The target is a bacterial four helix bundle protein: MRVWSGGVALAEAVYAATRTFPEDERFGLTSQLRRAAVSIPSNIAEGWGRGSRADYRRFVIVARGSLYEVETQLLLSHRFGFLAQEAYADLRNQTQALSRQLQAMVRSLSASPQSP

The starting antibody Fv, numbered sequentially along each chain, is: VH: EVQLQESGPSLVKPSQTLSLTCSVTGDSITSNSFSWIRKFPGNKLEYMGYIDPEGEQFYHPSLKSRISITRDTSKNQYYLQLNSVTTEDTATYYCARAAPRYWGQGTSVTVSS VL: DIVLTQSPATLSVTPGDSVSLSCRASQSVSQLLHWYQQKSHESPRLLIKYARMLESGIPSRFSGSGSGTDFTLSINSVETEDFGMYFCQQFKENPTTFGGGTKLEIK

Structure prediction before any mutation:
Amino acid sequence: MRVWSGGVALAEAVYAATRTFPEDERFGLTSQLRRAAVSIPSNIAEGWGRGSRADYRRFVIVARGSLYEVETQLLLSHRFGFLAQEAYADLRNQTQALSRQLQAMVRSLSASPQSP
Amino acid sequence: EVQLQESGPSLVKPSQTLSLTCSVTGDSITSNSFSWIRKFPGNKLEYMGYIDPEGEQFYHPSLKSRISITRDTSKNQYYLQLNSVTTEDTATYYCARAAPRYWGQGTSVTVSS
Amino acid sequence: DIVLTQSPATLSVTPGDSVSLSCRASQSVSQLLHWYQQKSHESPRLLIKYARMLESGIPSRFSGSGSGTDFTLSINSVETEDFGMYFCQQFKENPTTFGGGTKLEIK
């Protein structure tokens, strides 16, 4: 599943990037980013296992919410100087690609063809 | 599919300004950071700088006094200007997207009298 | 600036050999290091992200390891298309910097 694999890759990259964060952030942005990033593929997998279209859509929406959290926390990490431009650009590109995939999934799991 | 193509002169005289264009297709130049990277004879790579989605620039400190990176969003192009070139600026110049990194084909520039 | 030192400068091998290329950073870059391949007259190609994550479409004979200051790119059973230049790049700090490269050539 492409969206799940993208979520796993993002979580791996977030773990790698946050290893350089200050020790003071161990229970701050480091912990919060890692939790939000892991939540994305976790919710996609759980929704897949539920076996109904409505349940799957609900979990995909939760995954999208976690993605927005990651985007915000990456921006903050960059502005606080914890995350250099190249690392921020890579992670931002990954979150935006995944955002497009999650939005497409939410539209396709909706009851009517209102998605582009 | 993101593609980047450098264009500009292959020969520039010392003390002149080197001007290069990067044409981008398959992506908007406002959706990511775009950079210039050069490879010297002997295969050393140097990151020169970037322009970010908001149009703000970062320049390598050693080039800061003579480099300019600009863009034209209507043409989906961004540009390098390097002032007061010397023979030490002879290199292959690449445009590149920051992440995932896609590189242009490269354009060879010789600075010679 | 963070200096990346690659060794050896040149590595001569026969197809089928397995090789390791070294990249050493002047200060810790944690896992924020990429590996690129560049063949003659071509643009660089990303092989390995974040020290050890294989880029999509890259053969599994390529692998990366290391963290902090010492990094290794390994090629298991070199093939003829693998000859060329290999560069590491750190992206922990601005400006991002590259190693001097290792030339992998046929013996």

All structures and binding outcomes here are computed, and none has been measured.

The first mutant changes the light chain: L to Y at position 32, F to L at 91 and E to D at 93. It shows greatly reduced predicted binding. Originally, light L32 rests against target A17 and T20, and light F91 against target E86 and A87. The mutant cannot be placed reliably on the target, so no new contacts explain the loss. The starting sequence remains the working design.

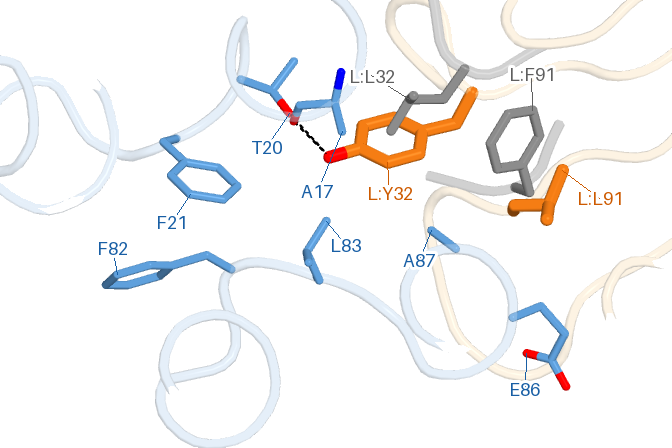
Light L to Y at 32 and F to L at 91 near target A17, T20, E86 and A87, with old side chains gray, new ones orange and target residues blue. Here and below, any dashes link polar atoms that lie close in one sampled model; some don't hold up in repeat predictions, and the text doesn't count them.

The next mutant combines heavy Y to D at position 50, heavy P to G at 100 and light Y to F at 50. Its predicted effect is to weaken binding sharply. Light F50 still lies against target D90 but lacks the hydroxyl that hydrogen bonded to it, and heavy G100 gives up proline's contact with target N93. Either loss could matter, and the mutations are dropped.

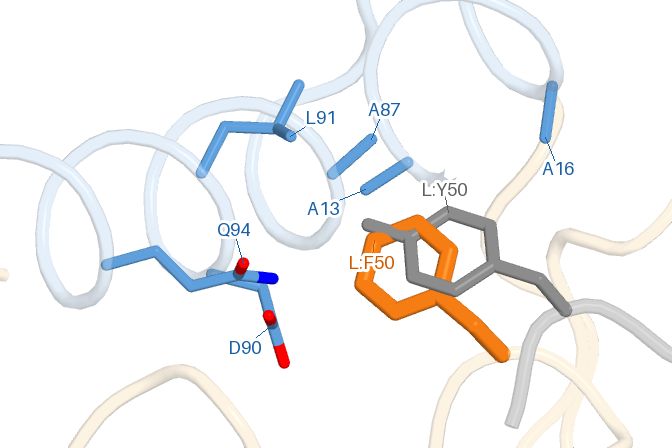
Light Y to F at 50, beside target A13, D90 and L91.

With heavy A to V at position 99, light Y to R at 50 and light Q to L at 89, predicted affinity falls steeply. Light R50 forms a salt bridge with target D90 but loses the ring's packing on target A13 and A16. Heavy 99 also loses its backbone hydrogen bond to target N93. The new charge pair apparently cannot compensate, and the working design stands.

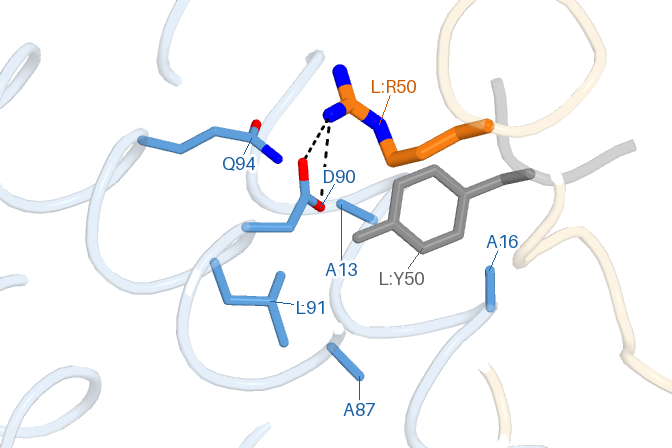
Light Y to R at 50, with target A13, A16 and D90.

A mutant with heavy P to L at position 53, light S to P at 30 and light Q to L at 89 looks, in the model, like neither a better nor a worse binder. Light P30 settles against target T20 and heavy E54 pairs with target R79, while heavy A99 and P100 lose contacts with target N93. Gains and losses may cancel, and nothing is carried forward.

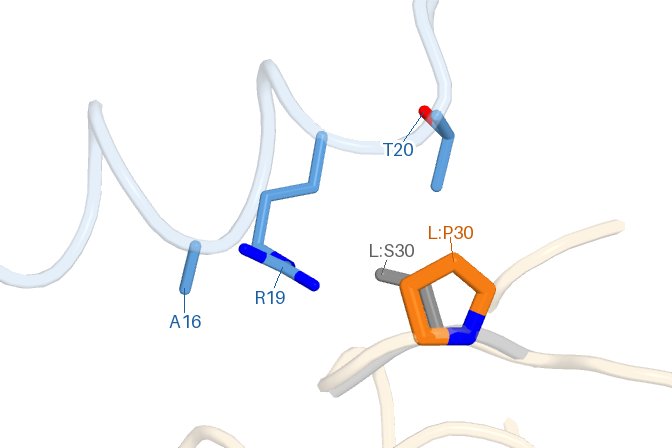
Light S to P at 30, near target A16, R19 and T20.

Mutating heavy R to A at position 101, light Y to H at 50 and light K to G at 92 leaves predicted binding about unchanged. The salt bridge from heavy 101 to target E86 disappears, which suggests it is dispensable. Light H50 keeps a ring against target D90, and the backbone of light G92 hydrogen bonds to target T20, perhaps offsetting the losses. The working design stays the same.

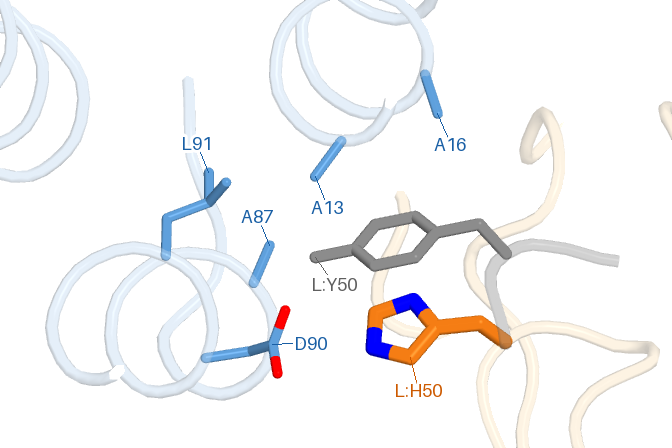
Light Y to H at 50, alongside target A13, A16 and D90.

The computed effect of heavy P to Y at position 53, heavy A to Y at 98 and light F to R at 91 is a large reduction in binding. No dependable bound structure emerges, so any explanation is tentative. Tyrosine may crowd target E86 and A89, which heavy A98 only grazes, and arginine puts a charge where light F91 offers a nonpolar face. The mutant is discarded.

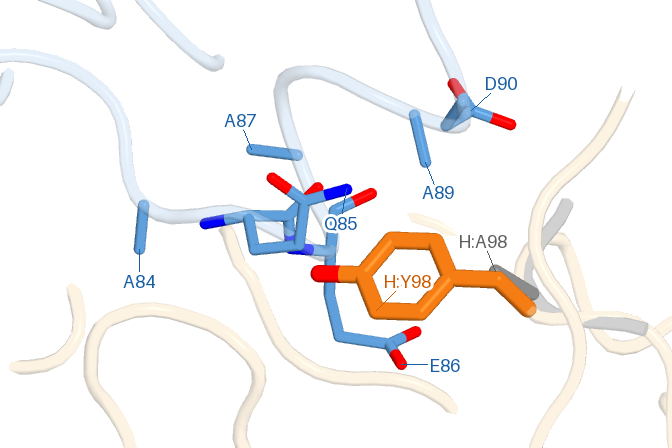
Heavy A to Y at 98, overlaid on the working design's pose near target E86 and A89.

For heavy A to G at position 99, light M to L at 53 and light F to W at 91, predicted affinity rises. Light W91 keeps target E86 and A87 and extends to D90, while light L53 retains the contact with target E12. The backbone of heavy G99 now hydrogen bonds to target E86, and that of heavy A98 takes over the bond to target N93. Glycine may let this CDR-H3 loop sit closer to the helix, though its share cannot be separated. This mutant becomes the working design.

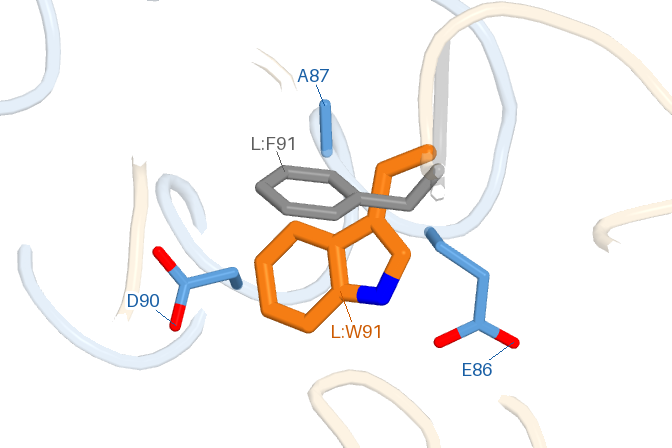
Light F to W at 91, with target E86, A87 and D90.

A heavy chain mutant with P to E at position 53, A to S at 98 and P to L at 100 is predicted to be a better binder than the working design. Heavy 53, previously out of steady contact, gains a salt bridge with target R92. The hydroxyl of heavy S98 offers a hydrogen bond to target E86, and heavy L100 packs against that glutamate, which proline only brushed. Both charge pairing and closer packing plausibly help. All three mutations are kept.

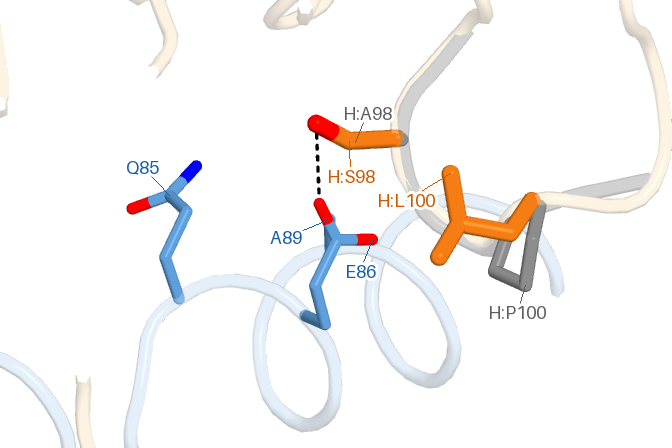
Heavy A to S at 98 and P to L at 100, near target Q85, E86 and A89.

The mutant carrying heavy E to S at position 56, light W to V at 91 and light K to L at 92 shows improved predicted binding. Light V91 holds target E86 and A87 without reaching D90, so a large ring seems unnecessary. Light L92 meets target T20 as lysine did, and light T96 regains target E86 as heavy S98 loses its bond there. Heavy 56 has no steady contact in either form. The contacts do not clearly explain the gain, but this is the new working design.

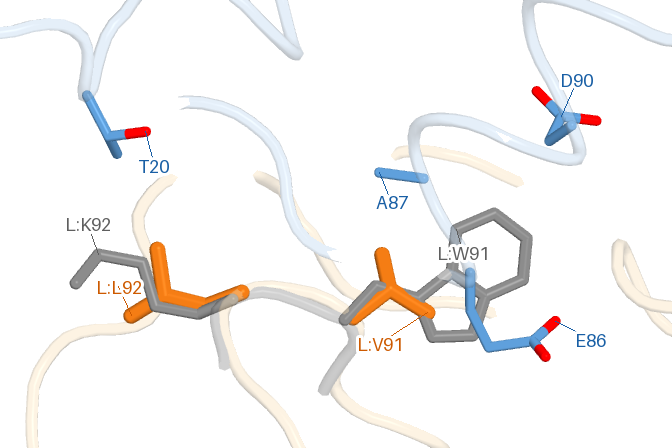
Light W to V at 91 and K to L at 92, beside target T20, E86, A87 and D90.

Together, heavy S to D at position 31, light R to S at 52 and light L to K at 92 do essentially nothing to predicted binding. Heavy 31 bonds to target R92 through its backbone, which either residue can supply. Light 52 loses its salt bridge with target E12 and light 92 loosens from target T20, while light Q31 gains a possibly compensating hydrogen bond to target R19. These mutations are not adopted.

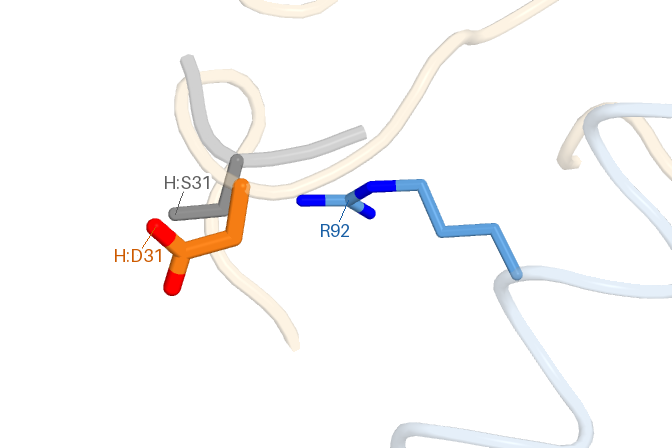
Heavy S to D at 31, next to target R92.

With heavy S to A at position 31, heavy G to T at 99 and light L to V at 53, expected affinity drops sharply. Heavy A31 preserves the backbone bond to target R92. Heavy T99 touches target A89, D90 and N93 but forfeits glycine's backbone bond to E86, suggesting that a branched side chain displaces the loop. The shorter light V53 largely withdraws from target E12 and A13. The working design is retained.

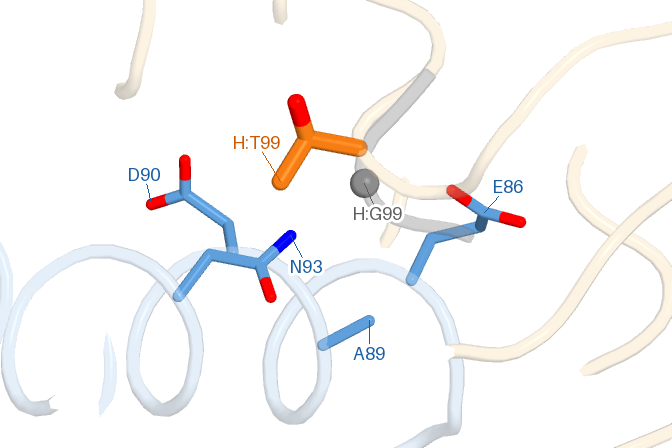
Heavy G to T at 99, among target E86, A89, D90 and N93.

A light chain mutant with L to Y at position 32, Q to N at 89 and V to Y at 91 looks like a much worse binder in the model. Both tyrosines add packing and hydrogen bonds, light Y32 to the backbone of target A13 and A17, and light Y91 to that of A87. Yet heavy E53 packs less on target R92, and heavy S98 loses its bond to target N93. Extra bulk on the light side may unseat the heavy side, and the mutant is set aside.

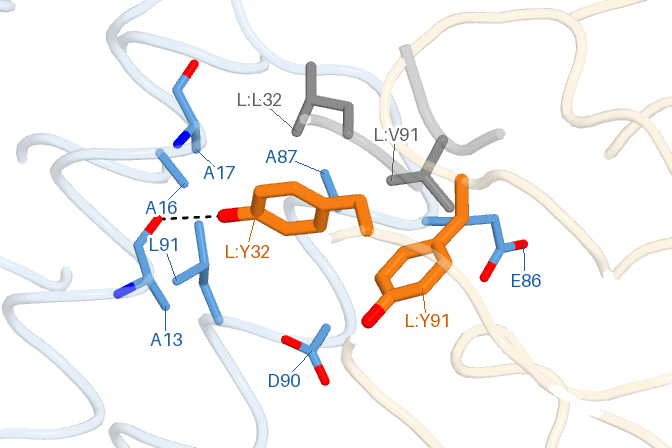
Light L to Y at 32 and V to Y at 91, with target A13, A17, A87 and D90.

Combining heavy S to P at position 98, heavy G to T at 99 and light Y to W at 50 gives far weaker predicted binding. Light W50 spreads over more of the target and still hydrogen bonds to its D90, and heavy P98 keeps the backbone bond to target N93. Heavy T99 again lacks the bond to target E86, making it a recurring suspect, though never tested alone. None of these is kept.

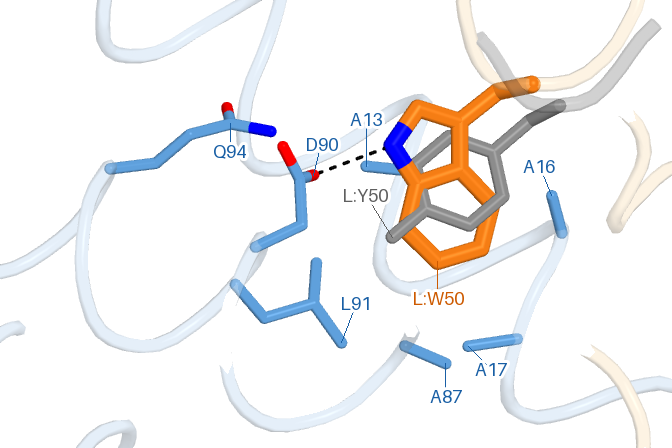
Light Y to W at 50, near target A13, A17, D90 and L91.

The expected effect of heavy L to V at position 100, light L to F at 32 and light T to F at 96 is to reduce binding. Heavy V100 scarcely reaches target E86. The phenylalanines broaden their own contacts, but light V91 loses target A87 and light L92 loses target T20, as though the rings push their neighbors away. The working design is unchanged.

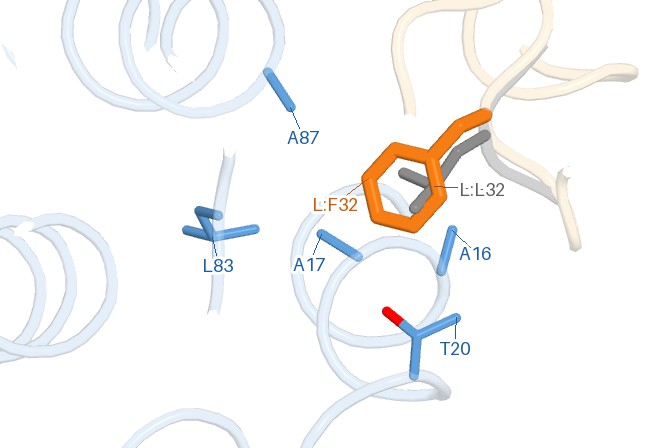
Light L to F at 32, beside target A17, T20, L83 and A87.

For heavy L to Y at position 100, light S to Y at 30 and light E to Q at 93, predicted affinity falls. Light Y30 leans on target R19 and T20, which serine only skimmed, and heavy Y100 adds a hydrogen bond to target E86. However, that glutamate loses its bond to the heavy G99 backbone and its packing with heavy Y47. The exchange seems unfavorable, and the mutations are left out.

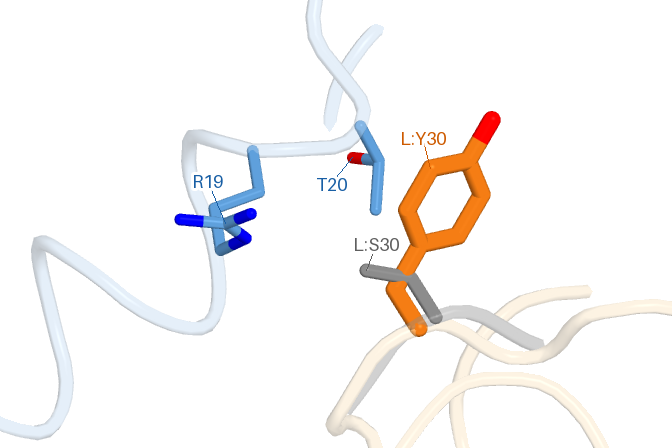
Light S to Y at 30, with target R19 and T20.

The best design overall carries heavy E53, S56, S98, G99 and L100 with light L53, V91 and L92, and is predicted to bind far better than the start.

Its sequence is: VH: EVQLQESGPSLVKPSQTLSLTCSVTGDSITSNSFSWIRKFPGNKLEYMGYIDEEGSQFYHPSLKSRISITRDTSKNQYYLQLNSVTTEDTATYYCARSGLRYWGQGTSVTVSS VL: DIVLTQSPATLSVTPGDSVSLSCRASQSVSQLLHWYQQKSHESPRLLIKYARLLESGIPSRFSGSGSGTDFTLSINSVETEDFGMYFCQQVLENPTTFGGGTKLEIK

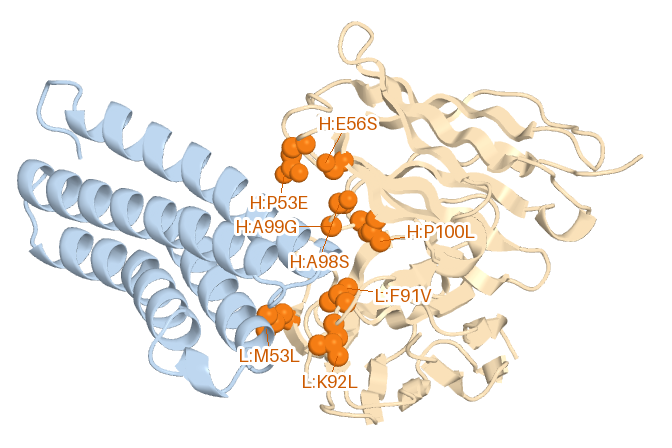
The final complex, with the target pale blue, the binder pale orange and side chains that differ from the start as orange spheres.

The predictions favor a binder that fits closely along the target helix from Q85 to N93, although the grouped mutations make each preference an inference. Target E86 is central, with hydrogen bonds from heavy Y47 and the heavy G99 backbone, and packing from heavy L100, light V91 and light T96. This arrangement appears to suit a small residue at heavy 98, glycine at heavy 99, leucine at heavy 100 and a nonpolar side chain at light 91, where valine suffices. Tyrosine at light 50 covers target A13 and A16 while bonding to D90, and leucines at light 32, 53 and 92 cover the target surface from E12 to T20. Complementary charges surround these contacts: heavy E53 and E54 pair with target R92 and R79, and light K49 and R52 with target D90 and E12.

The predictions argue against branched residues at heavy 99, aromatic rings at light 32 and arginine at light 50 or 91. They also disfavor larger side chains that win local contacts at the expense of the backbone hydrogen bonds from heavy 98 and 99.